User: The target is a hemerythrin domain-containing protein from an Elusimicrobiota bacterium.

Target sequence: MSTATEQLLKDHKMVRKILEGFRTDNPRFPEILKTLQRVVLGHAWFEDEFLLPALKARPLIFKPFWVEISQEHEDIAALLALLRKTKLQERNPVEARVLTLRSLLDTHFAKEEDALFPLAEKVISEEGLTRMAVAMERRKNEVREVSKT

Starting antibody Fv, with VH and VL each numbered sequentially: VH: EVQLLESGGGVVQPGGSLRLSCAASGFAINRSRMNWVRQAPGRGLEWVSAISSSGTSTYYADSVKGRFTISRDNSKNTLYLQMNSLRAEDTAVYYCAKHDFIIGDDVFVESILYWGQGTLVTVSS VL: DIVMTQSPLSLPVTPGEPASISCRSSQSLLNDGGYSALDWYLQKPGQSPQLLIYLVSNRFSGVPDRFSGSGSGTDFTLKISRVEAEDVGVYYCMQNSDFTLTFGQGTRLEIK

Predicted structure:
Amino acid sequence: MSTATEQLLKDHKMVRKILEGFRTDNPRFPEILKTLQRVVLGHAWFEDEFLLPALKARPLIFKPFWVEISQEHEDIAALLALLRKTKLQERNPVEARVLTLRSLLDTHFAKEEDALFPLAEKVISEEGLTRMAVAMERRKNEVREVSKT
Amino acid sequence: EVQLLESGGGVVQPGGSLRLSCAASGFAINRSRMNWVRQAPGRGLEWVSAISSSGTSTYYADSVKGRFTISRDNSKNTLYLQMNSLRAEDTAVYYCAKHDFIIGDDVFVESILYWGQGTLVTVSS
Amino acid sequence: DIVMTQSPLSLPVTPGEPASISCRSSQSLLNDGGYSALDWYLQKPGQSPQLLIYLVSNRFSGVPDRFSGSGSGTDFTLKISRVEAEDVGVYYCMQNSDFTLTFGQGTRLEIK
């Protein structure tokens, strides 16, 4: 049974793979952008709703670290939304925003892999992380069922 | 091994400008919170500015807000401090400093752990 | 910005005797978990600063056990149970509780 941090790391690998095709000269760019937005925002939401609250309940957590992680989730969401509204014929703005998004995702994922996930694995038991993974999957299924209705 | 090497210090007149550089090695600069800290000759330490690891958040001491700008170039692994409208009280050795994590049994903090050698900025007529 | 005030600013000490340095913040450093983000640094002559104590009372790796920290909220103390010659330098408290950081003025410890 995968732990929450193992599942979140798999999301990072999936996003990195999606980014290989995320270029303005790709005819599938609009479809890739839609997929990227869904996967990235879902990943960030699960961190904000499950992982971060569990860690914040423990003392001795550096305040700027948490605030910056959450702000980065908001910045990523805003940039993705901006890209979804940008006309593809506005090439210079689209290219600049793609480069910014790549840089932001790279540094954000690195912070999570280098610090957030190792911290979680140290202070939350393997059983706790496994229960969290089950809760994340249940929530994914609930969101999926609502979108069908 | 983490190493930080500051450069760009020198003598400048009041109202002038300088840009300091900090060449980082042993880590990727976009993976750490980076800081500038200064120390006037014979005086204490004063934190000046910080940039988050993502580069999207910058912070400044009140004494330098509006005059100094922290930035970085990830492709050169280099931190910068653009100092404008320099004053005599800005005369100091400027250190580049790196935050890192301290992970104990039941503690997790991020504190300044690595410092460069410093570069001297002198503001005089 | 949070102001950090140290006392004394100069601390001559006879070797083997204790030393105590006080640090006061202009506002509480307590976080939601009841911990205060207060670090202590030592700058030895001709060197860059080095971390001694983090989170009020935790000794950093390699710091001798004669160093101890205490306090909470706005009032903090660094103690050296028996001062040695290698302890000379300037001691700084630093608040690490917010996005901006601030150092105290420093306490110069000297051997009498």

Expert: All structures and outcomes here are model predictions, with no experimental testing behind them.

User: What happens in the first round, with VH Ser54Pro?

Expert: The predicted stability of the complex is essentially unchanged. Serine in this CDR-H2 position touches target Glu72 and hydrogen-bonds to it. Proline keeps the contact but has no hydroxyl to donate, so that bond appears dispensable. The starting design remains the current lead.

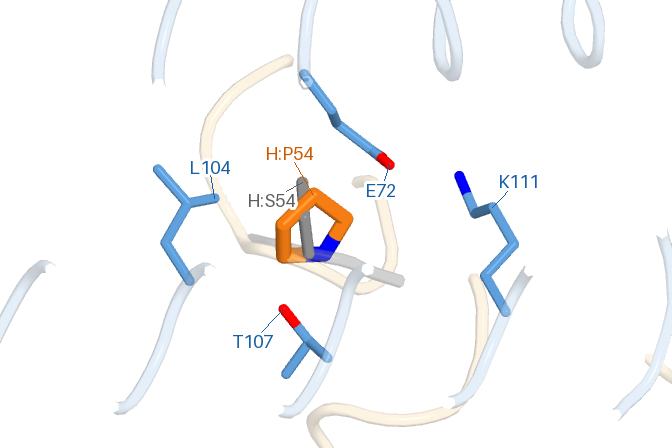
VH Ser54Pro near target Glu72 and Thr107, with the old side chain gray, the new one orange and target residues blue. These views use one predicted model apiece and draw its polar contacts as dashes; the text counts only contacts that most of the models share.

User: What about VH Phe101Tyr, in CDR-H3?

Expert: This edit is predicted to stabilize the complex and is carried forward. Both rings rest against target Phe65 and Ala115, and VH Val109 now reaches target Ile61. Tyrosine preserves the aromatic fit to this hydrophobic patch, but its hydroxyl has no evident partner, so the contacts only partly explain the gain.

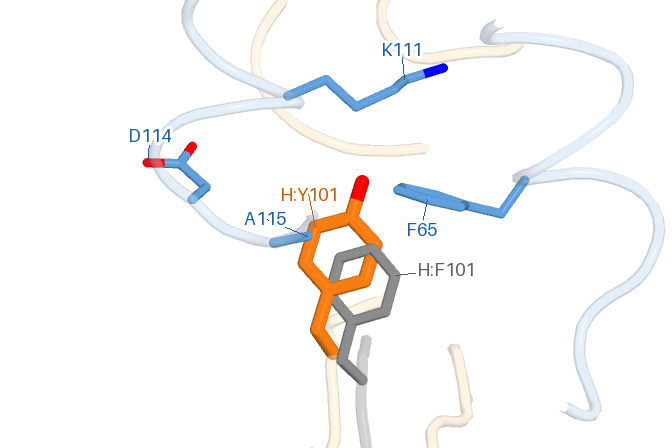
VH Phe101Tyr with target Phe65, Lys111, Asp114 and Ala115.

User: How does VH Ser53Phe/Tyr59Asn/Tyr101Met compare with the current lead?

Expert: It is predicted to destabilize the complex greatly, leaving no reliable binding arrangement. In the current lead, VH Ser53 grazes target Thr107 and Lys111, VH Tyr59 hydrogen-bonds to target Glu68, and VH Tyr101 covers the hydrophobic patch. Added bulk, shorter reach or the missing ring could each matter, and the blame cannot be divided.

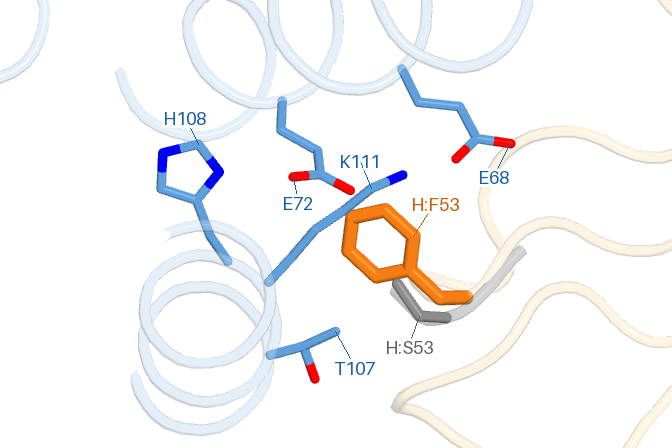
VH Ser53Phe with target Glu68, Glu72, Thr107 and Lys111.

User: And VL Phe99Tyr, in CDR-L3?

Expert: Here the added hydroxyl is predicted to destabilize the complex. Phenylalanine lies against target Lys63, Pro64 and Val67, whereas tyrosine only brushes target Glu68. The binder shifts, and VH Arg33 loses its salt bridge to Glu68. This largely nonpolar site seems to accommodate a polar ring tip poorly.

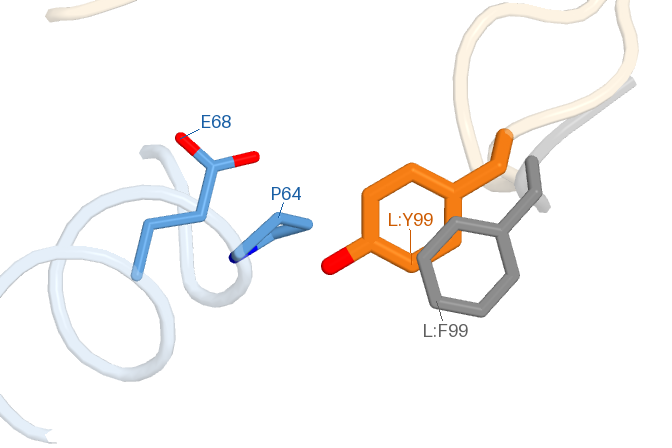
VL Phe99Tyr near target Pro64 and Glu68, with the old binder superimposed on the new pose.

User: What does VH Arg33Asn do in CDR-H1?

Expert: The model predicts a less stable complex. Arginine contacts target Phe62 and pairs with target Glu68, which the shorter, neutral asparagine scarcely reaches. VH Tyr59 also loses its hydrogen bond to Glu68, and the acidic VH Glu110 ends up near it. Arginine probably helps by offsetting this local negative charge.

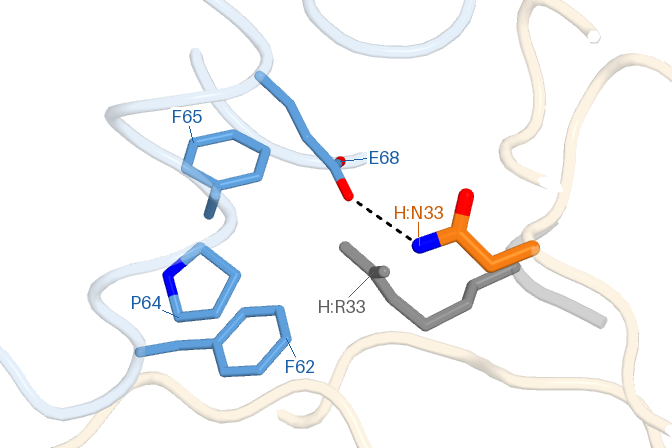
VH Arg33Asn with target Phe62, Pro64, Phe65 and Glu68.

User: How does VL Phe99Ile fare?

Expert: It is predicted to destabilize the complex. Isoleucine keeps the contact with target Pro64 but loses Lys63 and Val67. Hydrophobicity alone seems insufficient, as a compact branched side chain covers less of this surface than a flat ring.

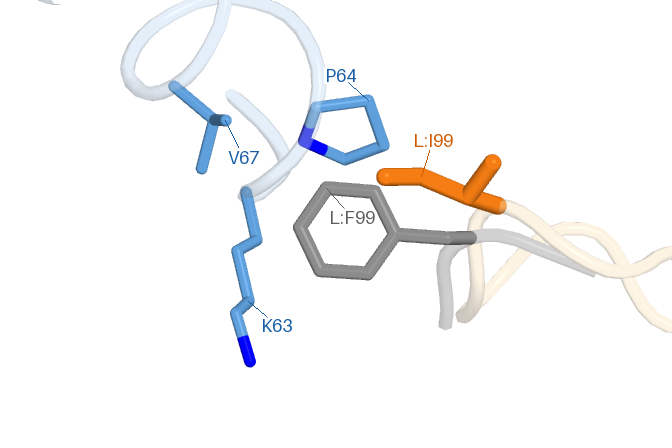
VL Phe99Ile with target Lys63, Pro64 and Val67.

User: What comes of VH Tyr101Val?

Expert: Predicted stability falls. Tyrosine spans target Phe65 and Ala115, while valine makes only a glancing contact with Ala115. VL Asn31 and VL Ala37 pick up contacts with target Phe62, but these apparently cannot make up for the lost ring.

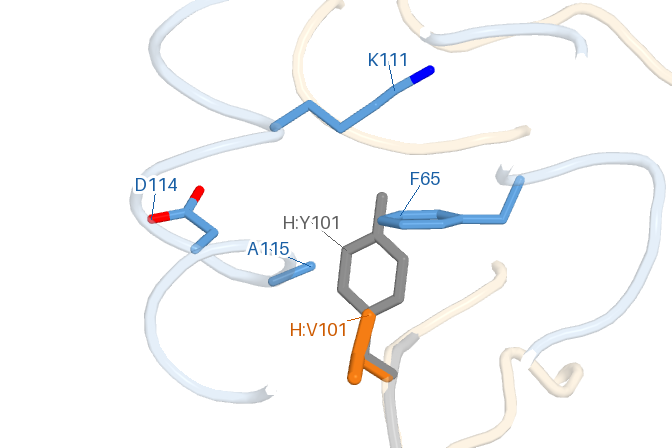
VH Tyr101Val with target Phe65, Lys111, Asp114 and Ala115.

User: And VH Ser53Arg?

Expert: A large destabilization is predicted, with no trustworthy placement of the binder. Serine sits at the edge of target Thr107 and Lys111. Arginine may crowd that spot or repel the lysine. Crowding would also fit the earlier variant containing phenylalanine here, although that one carried other edits.

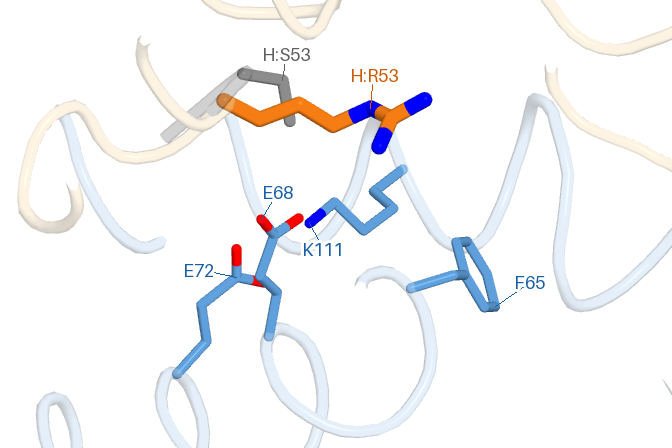
VH Ser53Arg overlaid on the earlier design's pose, near target Glu68, Glu72 and Lys111.

User: What is the effect of VL Phe99His?

Expert: It is predicted to destabilize the complex severely. The model cannot place the binder with confidence, so there are no new contacts to interpret. Histidine is aromatic but smaller and more polar than phenylalanine, which plausibly makes it a poor partner for target Pro64 and Val67.

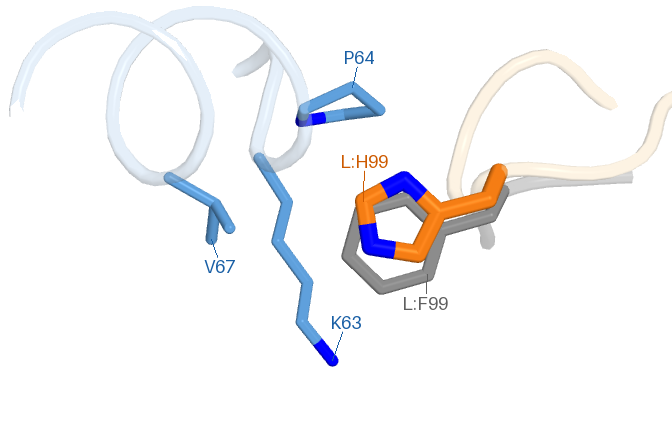
VL Phe99His overlaid on the earlier design's pose, with target Lys63, Pro64 and Val67.

User: How about VH Ser54Asp?

Expert: The complex is destabilized in the prediction. Aspartate gains a contact with target Thr107, but replaces serine's hydrogen bond to target Glu72 with a close approach of two negative charges. Since proline gives up that bond at no clear cost, repulsion is the likelier cause.

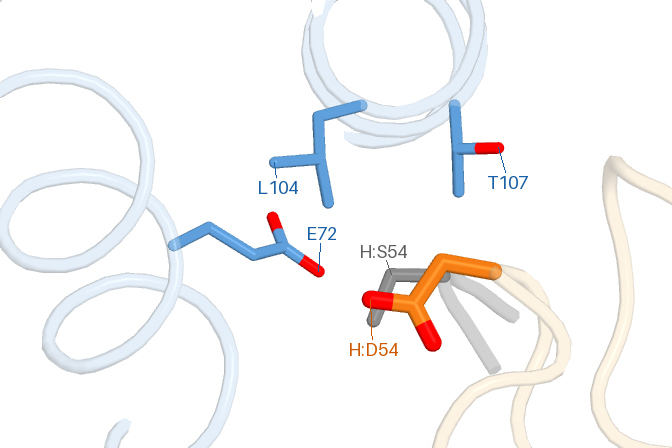
VH Ser54Asp with target Glu72, Leu104 and Thr107.

User: What happens with VH Ser54Arg/Tyr59Lys together with VL Asn31Trp?

Expert: The combination is predicted to be strongly destabilizing and yields no dependable pose. It replaces the hydrogen-bond partners of target Glu72 and Glu68 with long, positive side chains, and puts a bulky ring where VL Asn31 skims target Leu60 and Ile61. Complementary charge evidently guarantees nothing, though no single edit can be blamed.

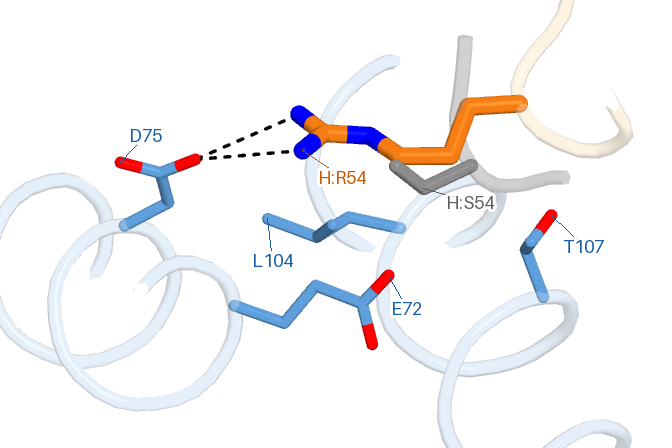
VH Ser54Arg with target Glu72, Asp75, Leu104 and Thr107.

User: And VL Phe99Asp?

Expert: Predicted stability drops sharply, and the binder's position becomes uncertain. Aspartate removes the ring that covers target Pro64 and Val67 and brings a charge that is costly to bury. Together with tyrosine, isoleucine and histidine, it suggests that this site prefers a broad, wholly nonpolar ring.

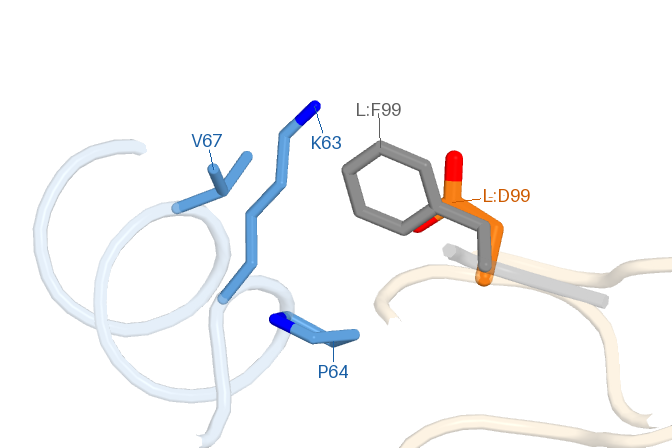
VL Phe99Asp overlaid on the earlier design's pose, with target Lys63, Pro64 and Val67.

User: What does a round with VH Arg31Asn/Ser57Arg and VL Ala37Ser give?

Expert: This set is predicted to stabilize the complex, and all three edits enter the current lead. In CDR-H1, VH Asn31 trades arginine's salt bridge to target Asp114 for a hydrogen bond and close contact, while staying against target Ala110. In CDR-H2, serine only grazes target Glu68, but VH Arg57 lies along target Gln71, hydrogen-bonds to it and forms a salt bridge with target Asp75. In CDR-L1, VL Ser37 gives up alanine's faint contact with target Ile61.

Elsewhere, VH Asn30, Ser53 and Asn74 gain hydrogen bonds to target Asp106, Lys111 and Thr107, respectively, while VH Arg33 loses its salt bridge. The reach of VH Arg57 is a plausible contributor, but no variant isolates it.

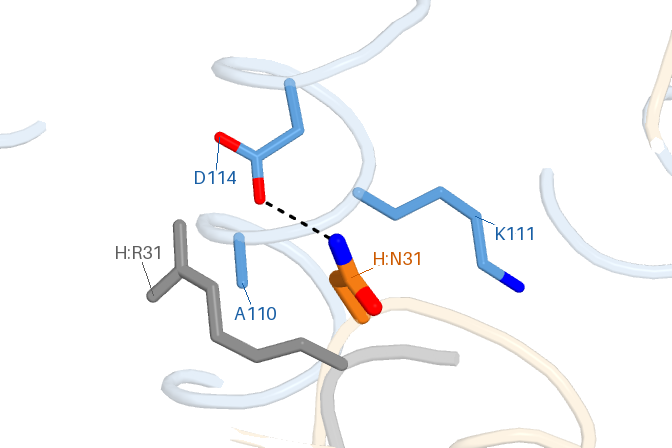
VH Arg31Asn with target Ala110, Lys111 and Asp114.

User: What about VH Asp105Ser, in CDR-H3?

Expert: It is predicted to leave stability about the same, so the current lead keeps aspartate. The salt bridge to target Lys122 disappears, and serine only lightly touches Lys122 and Val123. That charge pair seems to add little, perhaps because water competes for both partners.

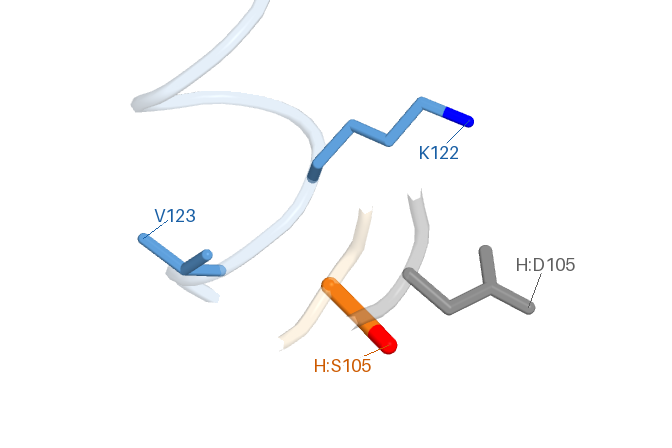
VH Asp105Ser with target Lys122 and Val123.

User: How does VH Tyr101Arg turn out?

Expert: The prediction is a much less stable complex. Arginine still touches target Ala115 but loses Phe65, and VH Ile103 loses its contacts with target Ala115 and Leu119. Salt bridges gained from VH Arg33 to target Glu68 and from VL Asp98 to target Lys63 do not compensate. As with valine, losing the ring probably hurts, and a charge may disturb the hydrophobic patch further.

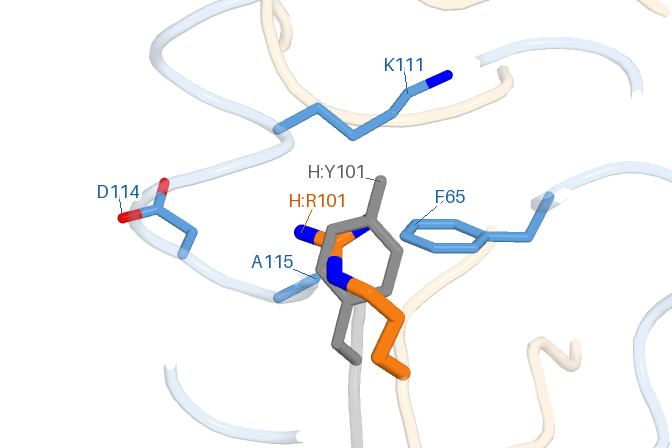
VH Tyr101Arg with target Phe65, Lys111, Asp114 and Ala115.

User: And VH His99Gln, in CDR-H3?

Expert: Glutamine is predicted to stabilize the complex and joins the current lead. Neither side chain makes a steady contact with the target. Elsewhere, VH Arg33 settles against target Glu68 and VL Asn96 against target Phe62, while VH Asp105 loses its salt bridge. An indirect effect on loop shape is possible, but the contacts do not establish the cause.

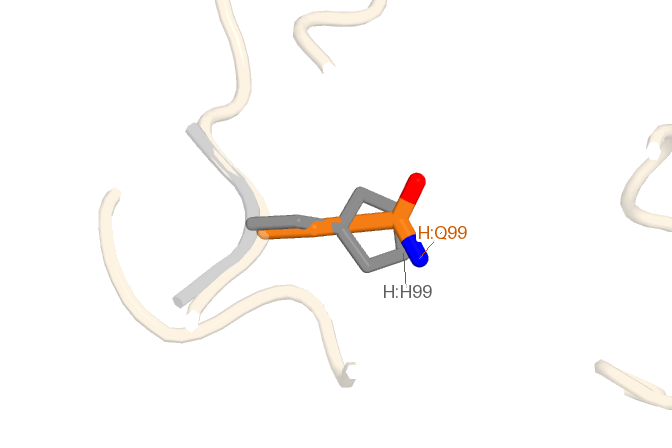
VH His99Gln, with no target residue close enough to be drawn.

User: What follows from VH Asn30Gly/Asp106Gly with VL Asn31Ser?

Expert: Together they are predicted to destabilize the complex substantially. VH Gly30 loses asparagine's hydrogen bond to target Asp106 and only grazes target Thr107. VL Ser31 loses the hydrogen bond to the backbone of target Ile61. VH position 106 remains in marginal contact with target Leu60, and VH Asn31 loses its hold on target Ala110 and Asp114. Missing polar anchors and glycine's flexibility may both contribute, but their effects cannot be separated.

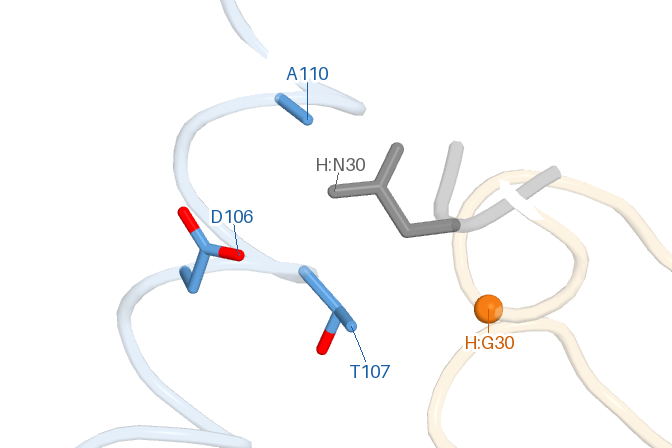
VH Asn30Gly with target Asp106, Thr107 and Ala110.

User: Which design is best overall?

Expert: It is the current lead, carrying VH Arg31Asn/Ser57Arg/His99Gln/Phe101Tyr and VL Ala37Ser. Its complex is predicted to be far more stable than the starting one, and the interface is modelled with confidence.

Final sequence: VH: EVQLLESGGGVVQPGGSLRLSCAASGFAINNSRMNWVRQAPGRGLEWVSAISSSGTRTYYADSVKGRFTISRDNSKNTLYLQMNSLRAEDTAVYYCAKQDYIIGDDVFVESILYWGQGTLVTVSS VL: DIVMTQSPLSLPVTPGEPASISCRSSQSLLNDGGYSSLDWYLQKPGQSPQLLIYLVSNRFSGVPDRFSGSGSGTDFTLKISRVEAEDVGVYYCMQNSDFTLTFGQGTRLEIK

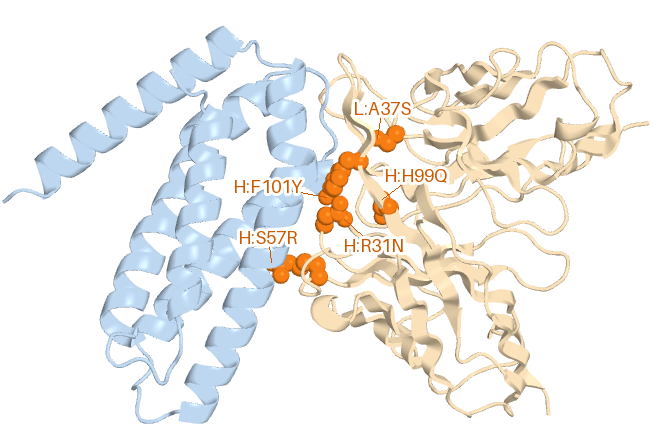
The whole final complex, with the target pale blue, the binder pale orange and side chains that differ from the start as orange spheres.

User: What does this target want from a binder?

Expert: The predictions favor aromatic rings on two hydrophobic patches: tyrosine at VH 101 against target Phe65 and Ala115, and phenylalanine at VL 99 against target Pro64 and Val67. VH Ile103 and Phe108 extend the nonpolar contact to target Leu119, while VL Tyr35 covers target Pro59 and Leu60.

Around these, they favor arginine at VH 33 facing target Glu68, a small residue at VH 53 and glutamine at VH 99. The best design also has VH Arg57 reaching target Gln71 and Asp75, and hydrogen-bonding asparagines at VH 30, VH 31 and VL 31, though these positions change only in combined edits. The hydrogen bond from VH 54 and the salt bridge from VH 105 appear optional.

The predictions argue against small or charged replacements for either ring, added polarity at VL 99, a bulky side chain at VH 53, and negative charge at VH 54 beside target Glu72.